The target was a ferredoxin from Oscillibacter, or possibly just one domain of it. Ferredoxins are small iron-sulfur proteins that carry electrons. The site centred on a loop rich in cysteine and glycine, together with the short helix after it, nearby strands and some acidic side chains.

Target sequence: MRHTSLAAPFLWDGANFFQNRRNAMNATVNESCIGCGLCAGNCPEVFSMGDDGFAHGGEVPDGMLDAAQSARDECPVSAISIG

The binder was an antibody Fv, starting from: VH: EVQLVQSGAEVKKPGASVKVSCKASGYSSRIPYSYWVRQAPGQGLEWIGEIIPPLGVANFNEKFKSRATLTVDTSTSTAYLELSSLRSEDTAVYYCARNSASGYWGQGTLVTVSS VL: DIQMTQSPSSLSASVGDRVTITCKASQNIRKILAWFQQKPGKAPKGLIYSASSLQSGVPSRFSGSGSGTDFTLTISSLQPEDFATYYCQQYFLYSTTFGQGTKVEIK

The predicted pose of the binder on its target:
């Protein structure tokens, strides 16, 4: 009853702060990026090219995790993290 | 905003070498991945090669591989193309560009090879 | 080596026309394709990367589409400043090639 996903203090509202941490997967691109654009071409839902000429990641939408992970694995300089 | 500023026009004789510089500015400390393209009068764009400093790699169009050298000075964010054994058909505007997907190009450097 | 075949090589159009330029790759390049505009005496200017992503500051009348081998640049309503030569570029690492260009001229 009270063991629903962290509903103890405020079951019907604030207790949902633990909800969907898995759904808040984010891709980040570190300083090793060379600006080749491959990840933005492979997974445009997550990666884009900034005005600085380098790739930038964002939140990974539902259903896009596999595509984002493939873009990470194909990065020639291994600059992408997903977590 | 990244800006790429290239060295000035050059006039060379056949058999000489030319070294074109391309300085990046725009407040980024990261080393620009860059590639070089040329355009002979009235012609399309021809890729010369690229340099990827973090990988320690330079790749060339086979046409230029024996005569072209690409280097980067990371402390000044400046890329260099050196082309040796110049011929009259090397007369072209030489461009640097940042990353393969980039909309960032230098203004071009006219190299004229004539006797 | 990936060959990029661009068509038409030239076209004549009037202000307000819808212009379509195509680019065909000799093998699957996914969406790793860019479009450039070049005016006489000027450096090329990036329009589109990743087949359909508009470069910053490029007017929304420009759009790109396609994946795999067949790609299209569309100008929905041609403006006076759009008379130029357009190039496609594939940019797989370790190899890049350009289409031969499409000259868009005033009719």

The prefixes H: and L: mark the antibody's heavy and light chains, each numbered sequentially rather than by an antibody scheme. Residues without a prefix belong to the target. Nothing was measured at the bench: every structure and outcome here is a computed prediction.

In the starting model, the heavy chain gathered around the target's Ile34 and Gly35, while the light chain covered Cys36 to Asn42 and reached Met49. A script chose the changes, applying each set to the best design so far, the current lead.

The first trial was H:p.Arg30Thr/H:p.Tyr33Phe/H:p.Asn99Ser/H:p.Ser100Asp. H:Arg30 had rested against the target's Glu31 and Phe54, H:Tyr33 against Ile34, and H:Asn99 against Gly35, while H:Ser100 had no steady partner. The variant scored far below the starting design. It could not be placed reliably on the target. Disturbing several neighbours of the cysteine loop at once may have been too much, but no single change could be blamed.

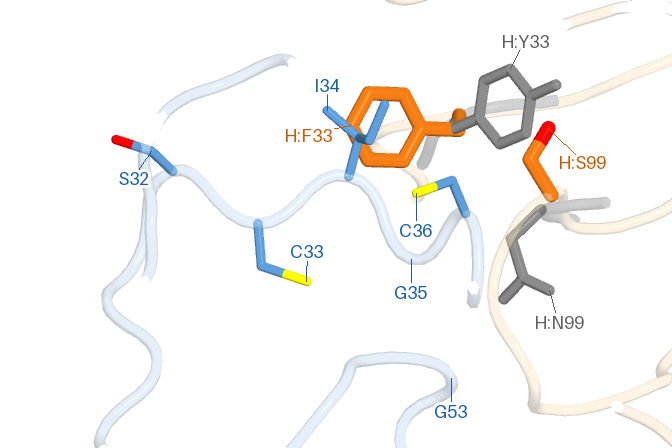
H:p.Asn99Ser and H:p.Tyr33Phe overlaid on the earlier pose near Ile34, Gly35 and Cys36, with old side chains in gray, new ones in orange and target residues in blue. Throughout, dashed lines are the polar contacts of just the one model drawn; a bond that most other predictions lack is treated as absent in the text.

Next came L:p.Tyr49Trp, at a framework tyrosine that lay against the target's Met49 and hydrogen-bonded to its backbone. This scored below the current lead. The binding pose became uncertain, perhaps because tryptophan is bulkier and holds its hydrogen-bond donor in a different place.

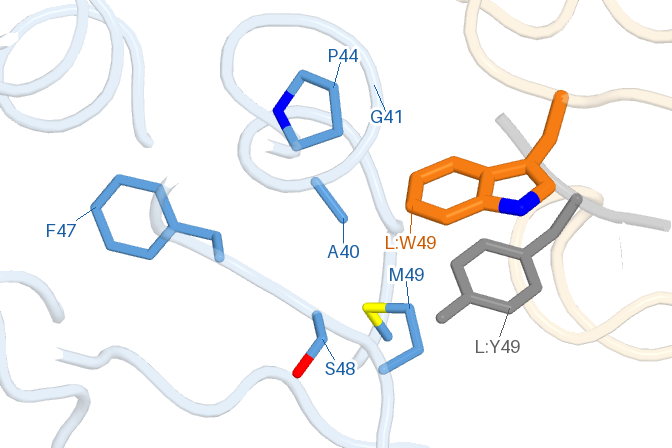
L:p.Tyr49Trp beside the target's Ala40, Ser48 and Met49.

L:p.Tyr49Phe kept the ring that touched Met49 and removed only its hydroxyl. It too scored below the lead, with no dependable pose. An aromatic ring alone seemed insufficient, which suggested that the hydroxyl's bond to the target backbone mattered.

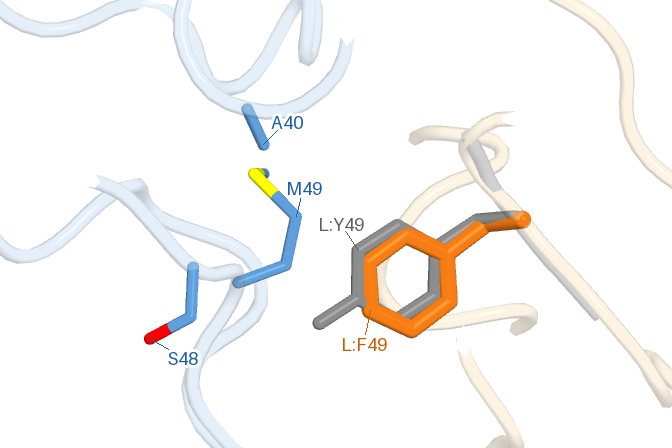
L:p.Tyr49Phe overlaid on the earlier pose near Ala40, Ser48 and Met49.

H:p.Arg30Asn shortened the CDR-H1 arginine that had leaned on Glu31 and Phe54. The result scored below the lead, and its placement was uncertain. Arginine offers a long stem to lay against an aromatic ring and a positive tip suited to acidic surroundings, and asparagine probably could replace neither.

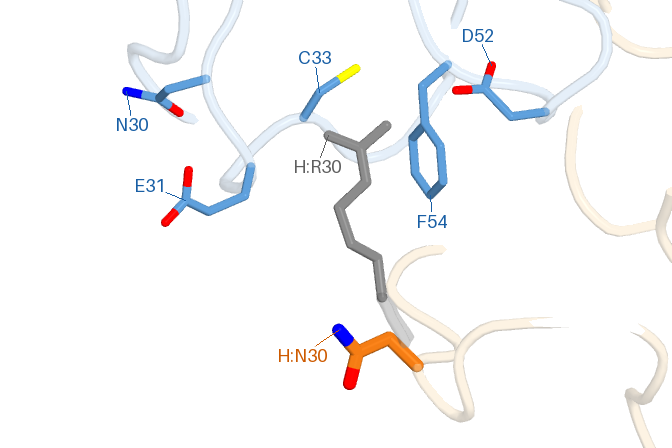
H:p.Arg30Asn near the target's Glu31, Cys33 and Phe54.

One position along, H:p.Ile31Leu altered a residue with no steady hold on the target. The variant scored above the starting design and became the current lead. The leucine made no lasting target contact either, so the contacts did not explain the gain. Moving the side chain's branch point may have helped the loop settle.

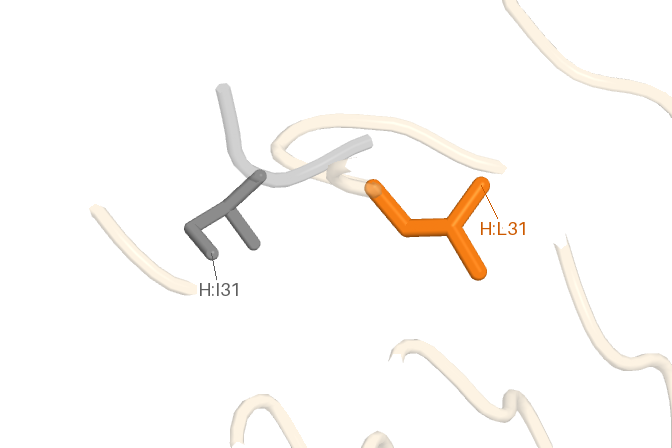
H:p.Ile31Leu, with no target residue close enough to be drawn.

The following trial combined H:p.Ser28Gly/H:p.Leu55Ile/L:p.Ser50Gly/L:p.Tyr91Gly. H:Ser28 had no regular partner, H:Leu55 touched Val77, L:Ser50 hydrogen-bonded to the backbone of Ala40 and Gly41, and L:Tyr91 covered Gly37. The set scored about level with the lead and was not kept.

H:Ile55 now met Pro76, L:Gly50 only grazed the target, and L:Gly91 lost touch. Elsewhere, H:Tyr27 took over from H:Arg98 against Phe54 and L:Phe92 reached Gly37, among other shifts. Gains and losses may simply have cancelled.

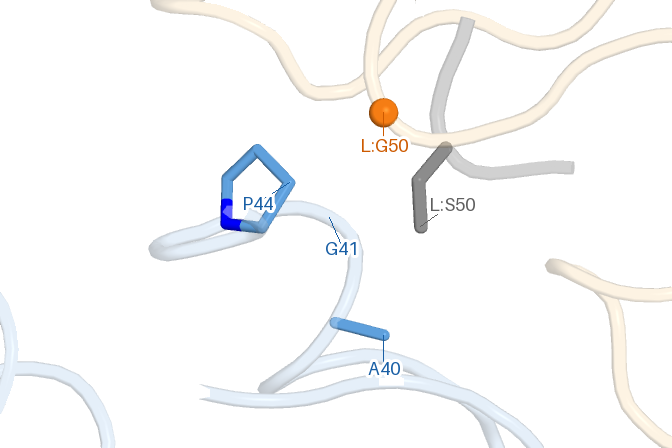
L:p.Ser50Gly beside the target's Ala40, Gly41 and Pro44.

H:p.Ser28Gly/H:p.Ile52Leu/H:p.Arg98Lys/L:p.Lys31Arg followed. H:Ser28 was free of the target and H:Ile52 just brushed Ile34. H:Arg98 bonded to the Asp52 backbone and lay on Phe54, and L:Lys31 touched Gly41 and Pro44. Together the changes scored below the lead.

H:Leu52 settled against Ile34, and L:Arg31 traded Gly41 for a salt bridge with Glu45, but H:Lys98 held nothing steadily. Losing that arginine's contacts was one plausible cost, though untested alone. A new salt bridge did not guarantee a better design.

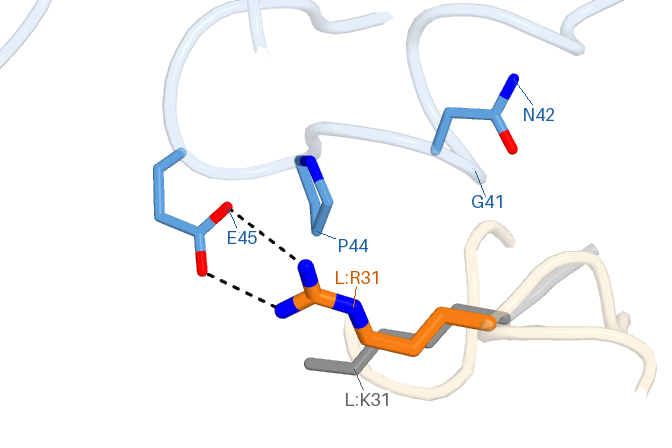
L:p.Lys31Arg near the target's Gly41, Pro44 and Glu45.

L:p.Lys31Asp reversed the charge of the lysine lying over Gly41 and Pro44. This one scored far below the lead. No trustworthy pose emerged. Aspartate was probably too short to cover that patch, and its negative charge would face backbone carbonyls and the nearby Glu45.

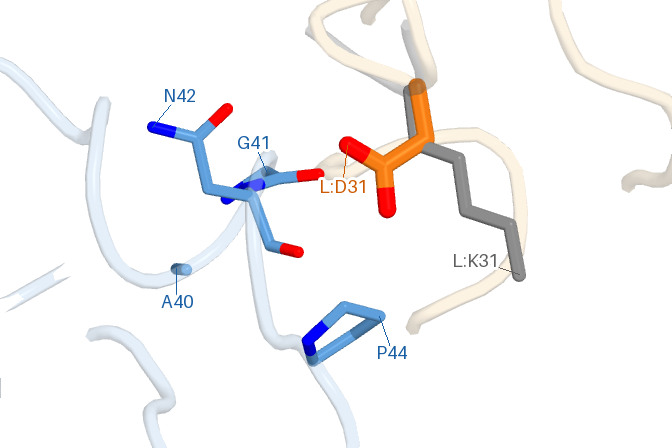
L:p.Lys31Asp overlaid on the earlier pose near Gly41, Asn42 and Pro44.

The next set was H:p.Leu55Asp/L:p.Ile32Leu/L:p.Ser50Gly/L:p.Phe92Tyr. Beforehand, H:Leu55 touched Val77, L:Ile32 sat on Leu38 and Gly41, L:Ser50 bonded to the Ala40 and Gly41 backbone, and L:Phe92 skimmed Leu38. The combination scored below the lead.

L:Leu32 preserved its contacts, but H:Asp55 and L:Tyr92 had no steady ones and L:Gly50 hardly reached Gly41. H:Pro53 gained Ile34 while L:Tyr91 left Gly37. Since L:p.Ser50Gly had also appeared in a level result, the charge placed beside hydrophobic Val77 was a reasonable, unproven suspect.

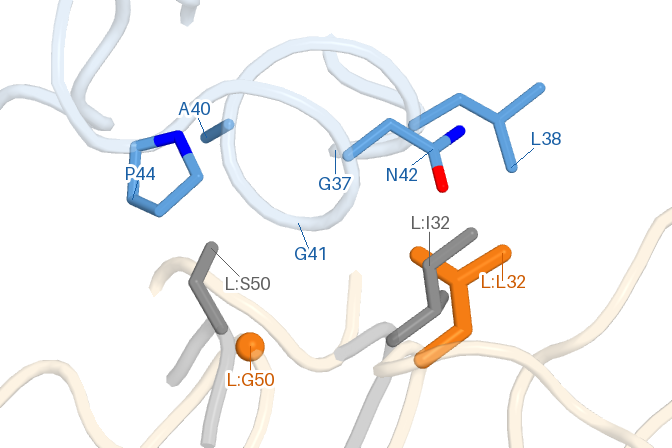
L:p.Ile32Leu and L:p.Ser50Gly near the target's Leu38, Ala40 and Gly41.

In CDR-H3, H:p.Asn99Tyr replaced an asparagine that nestled against Gly35 and hydrogen-bonded to the backbone of Gly35 and Gly53. It scored below the lead. The tyrosine lost those interactions and lay against Ile34 instead, suggesting that a large ring did not fit so close to the target's main chain.

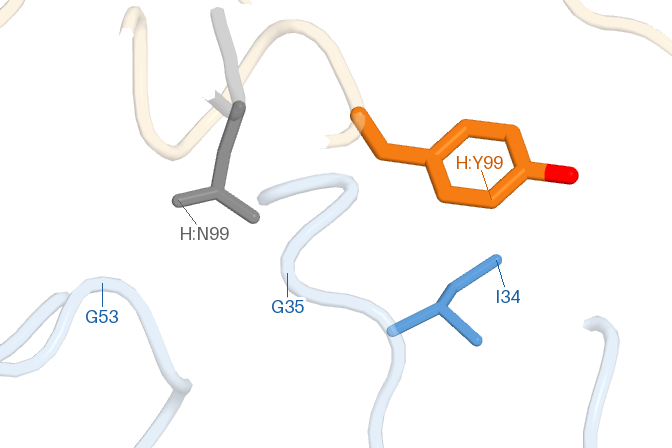
H:p.Asn99Tyr near the target's Ile34, Gly35 and Gly53.

L:p.Tyr49Lys returned to the framework tyrosine, which in this lead touched Ala40, Ser48 and Met49 and bonded to the Met49 backbone. The variant scored below the lead.

Lysine kept both the bond and the contact with Met49 but gave up Ala40 and Ser48, and neighbouring L:Ser50 lost its bond to Gly41. Taken with the phenylalanine and tryptophan results, this implied that the position needed both a flat ring and a well-placed donor.

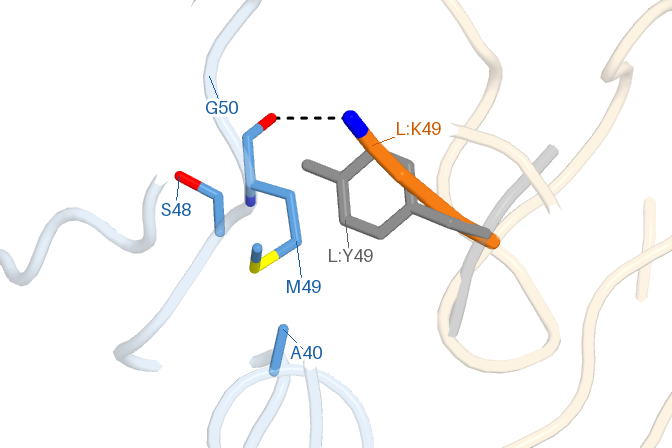
L:p.Tyr49Lys beside the target's Ala40, Ser48 and Met49.

L:p.Phe92Leu trimmed a CDR-L3 residue that only skimmed Leu38. Scoring above the lead, it was carried forward. The leucine was just as marginal a contact, but adjacent L:Leu93 gained Cys36, while L:Arg30 eased off Asn42. The benefit may have been indirect, with a smaller side chain letting the loop sit better.

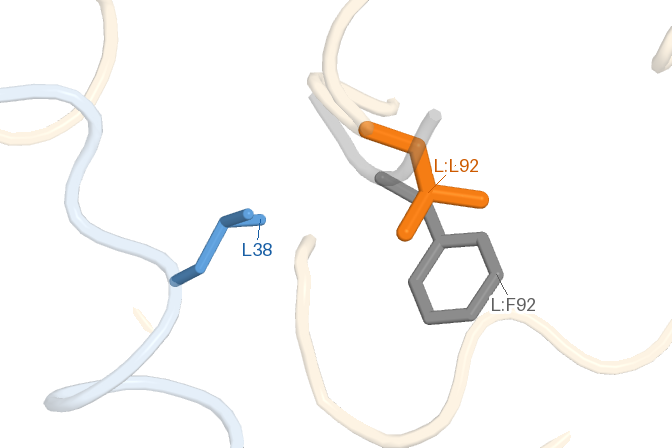
L:p.Phe92Leu near the target's Leu38.

Then came H:p.Pro32Asn/H:p.Ile52Gly/H:p.Asn99Ile/H:p.Ala101Glu. H:Pro32 had touched Ile34 and Phe54, H:Ile52 had touched Ile34, H:Asn99 had bonded to Gly35 and Gly53, and H:Ala101 had met Met49. These changes scored far below the lead, leaving the pose unresolved. They removed hydrophobic cover from Ile34 and added bulk and charge close to the target, and any of that could have contributed.

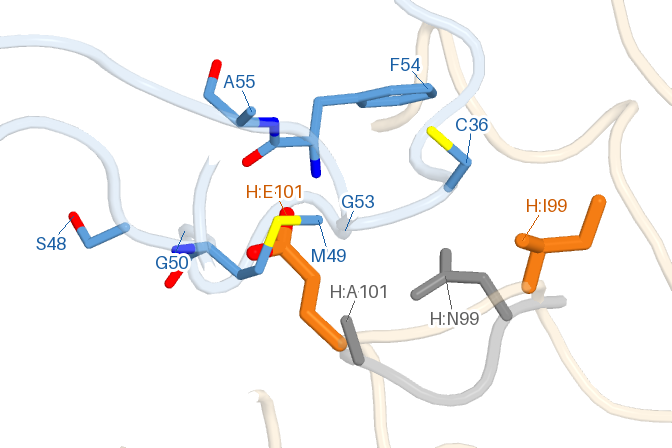
H:p.Asn99Ile and H:p.Ala101Glu overlaid on the earlier pose near Cys36, Met49 and Gly53.

Another trial joined H:p.Asn99Gly/L:p.Lys31Tyr/L:p.Ser53Lys/L:p.Tyr94Gly. H:Asn99 still bonded to the Gly35 and Gly53 backbone and L:Lys31 touched Gly41, whereas L:Ser53 and L:Tyr94 had no steady partners. The variant scored above the lead and replaced it, with all four changes retained.

L:Tyr31 lay across Gly41 and Pro44 and formed a backbone-to-backbone hydrogen bond with Gly41. L:Lys53 reached Pro44 and bonded to the backbone of Pro44 and Phe47. H:Gly99 only brushed Gly35, L:Gly94 stayed clear, and H:Ala101 left Met49, while H:Tyr33 gained Cys36.

A ring against proline and an amine against carbonyls both made chemical sense, although neither was tested alone. The asparagine's hydrogen bonds were apparently dispensable in this company.

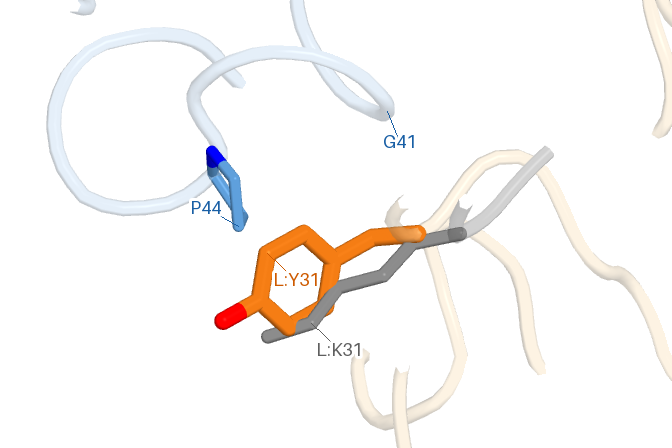
L:p.Lys31Tyr beside the target's Gly41 and Pro44.

H:p.Ser34Ala removed a hydroxyl from a residue with no steady target contact. The design scored above the lead and took its place.

The alanine did not engage the target either, but its neighbours shifted. H:Arg30 gained Glu31, H:Pro32 exchanged Ile34 for Gly53, and H:Tyr33 formed a backbone-to-backbone bond with Ile34. Across the interface, L:Ser50 lost its bond to Gly41. The change plausibly worked by adjusting how CDR-H1 was presented.

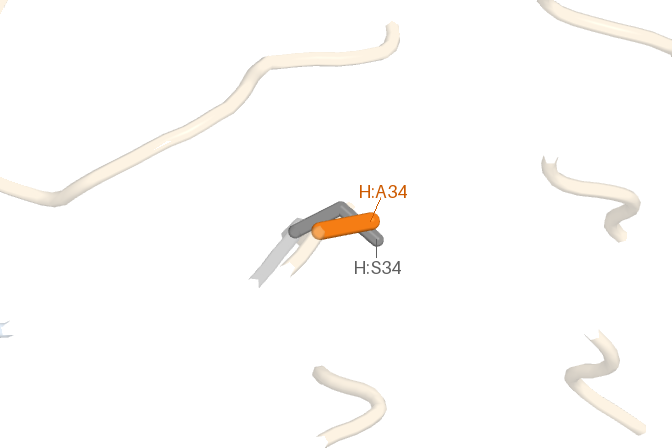
H:p.Ser34Ala, with no target residue near enough to be shown.

H:p.Tyr104Asn shortened a CDR-H3 tyrosine that hydrogen-bonded to the backbone of Asp51. It scored below the lead. The asparagine found no steady contact, presumably because it could not span the gap, polar though it was.

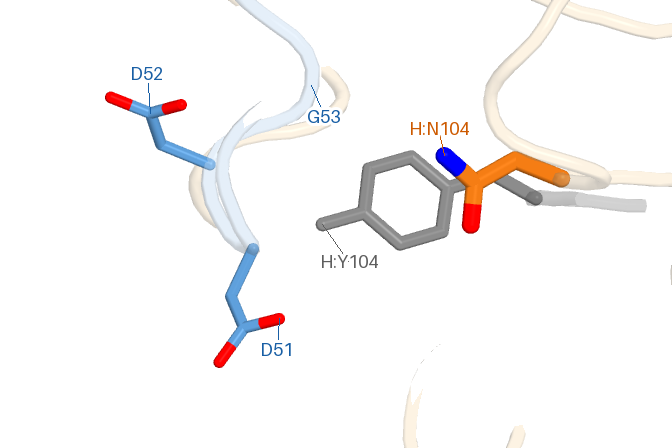
H:p.Tyr104Asn near the target's Asp51, Asp52 and Gly53.

L:p.Ser56Asp altered a CDR-L2 serine that by then only grazed Asp51. The variant scored about the same as the lead and was not adopted. It brought two negative charges close together with no apparent penalty, perhaps because water could screen them at the edge of the interface.

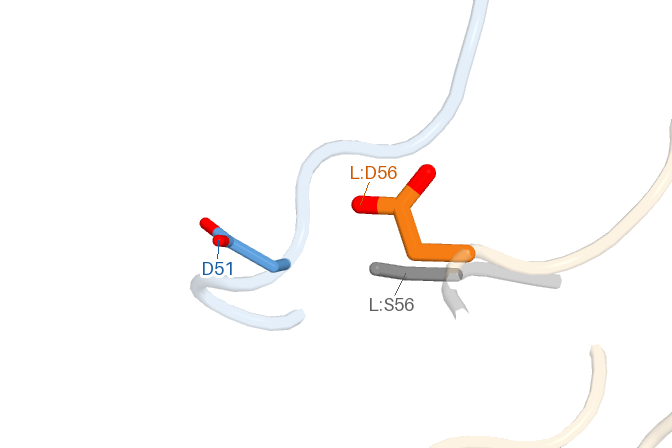
L:p.Ser56Asp near the target's Asp51.

H:p.Pro32Asp replaced the proline resting on Gly53 and Phe54. This scored below the lead, which stayed in place. The aspartate touched Ile34 instead, H:Arg30 lost Glu31, and H:Tyr33 lost both its Ile34 bond and its Gly35 contact. Proline had probably been bracing the loop as well as offering a nonpolar face to Phe54.

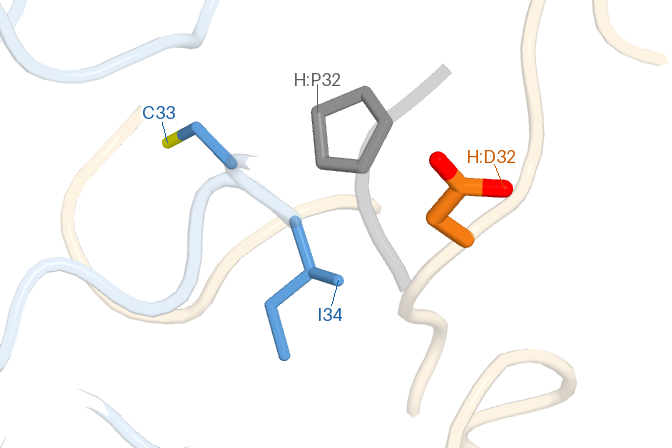
H:p.Pro32Asp near Cys33 and Ile34, with the old binder overlaid on the new pose.

The best design overall therefore carried H:p.Ile31Leu/H:p.Ser34Ala/H:p.Asn99Gly/L:p.Lys31Tyr/L:p.Ser53Lys/L:p.Phe92Leu/L:p.Tyr94Gly. It scored far above the start, and its interface was predicted with confidence.

Final sequence: VH: EVQLVQSGAEVKKPGASVKVSCKASGYSSRLPYAYWVRQAPGQGLEWIGEIIPPLGVANFNEKFKSRATLTVDTSTSTAYLELSSLRSEDTAVYYCARGSASGYWGQGTLVTVSS VL: DIQMTQSPSSLSASVGDRVTITCKASQNIRYILAWFQQKPGKAPKGLIYSASKLQSGVPSRFSGSGSGTDFTLTISSLQPEDFATYYCQQYLLGSTTFGQGTKVEIK

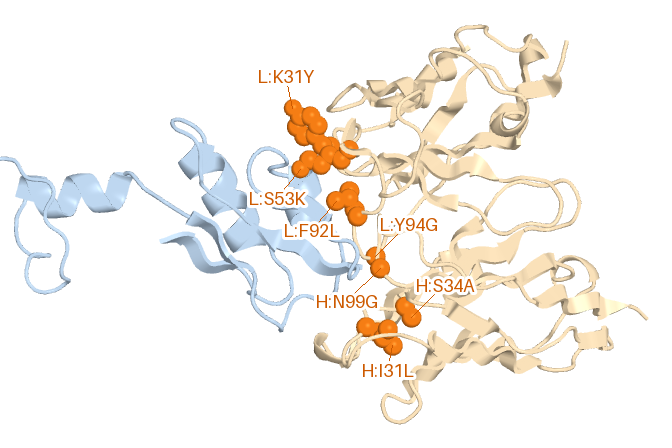
The whole final complex, with the target in pale blue, the binder in pale orange and side chains that differ from the start as orange spheres.

For this target, the predictions favored a binder that hydrogen-bonded to exposed backbone and covered the small hydrophobic patches beside it. On the heavy chain, that meant a long arginine at H:30 and a rigid proline at H:32 against Phe54, H:Tyr33 and H:Ser100 along Ile34 to Cys36, and a tyrosine at H:104 to reach Asp51. Nonpolar residues at H:52, H:54 and H:55 covered Ile34, Pro76 and Val77.

On the light chain, tyrosine at L:49 outperformed every replacement tried. L:Tyr31 and L:Lys53 were favored as part of a group, meeting Pro44 and the backbone around it. L:Ile32 and L:Leu93 covered Leu38, and L:Arg30 paired with Asn42 and Glu74.

The predictions argued against aspartate at L:31 or H:32, bulk at H:99, and shortening H:Arg30 or H:Tyr104. They also rewarded modest changes just behind the contacts, with leucine at H:31 and L:92 and alanine at H:34, so the residues supporting a loop deserved as much attention as those touching the target.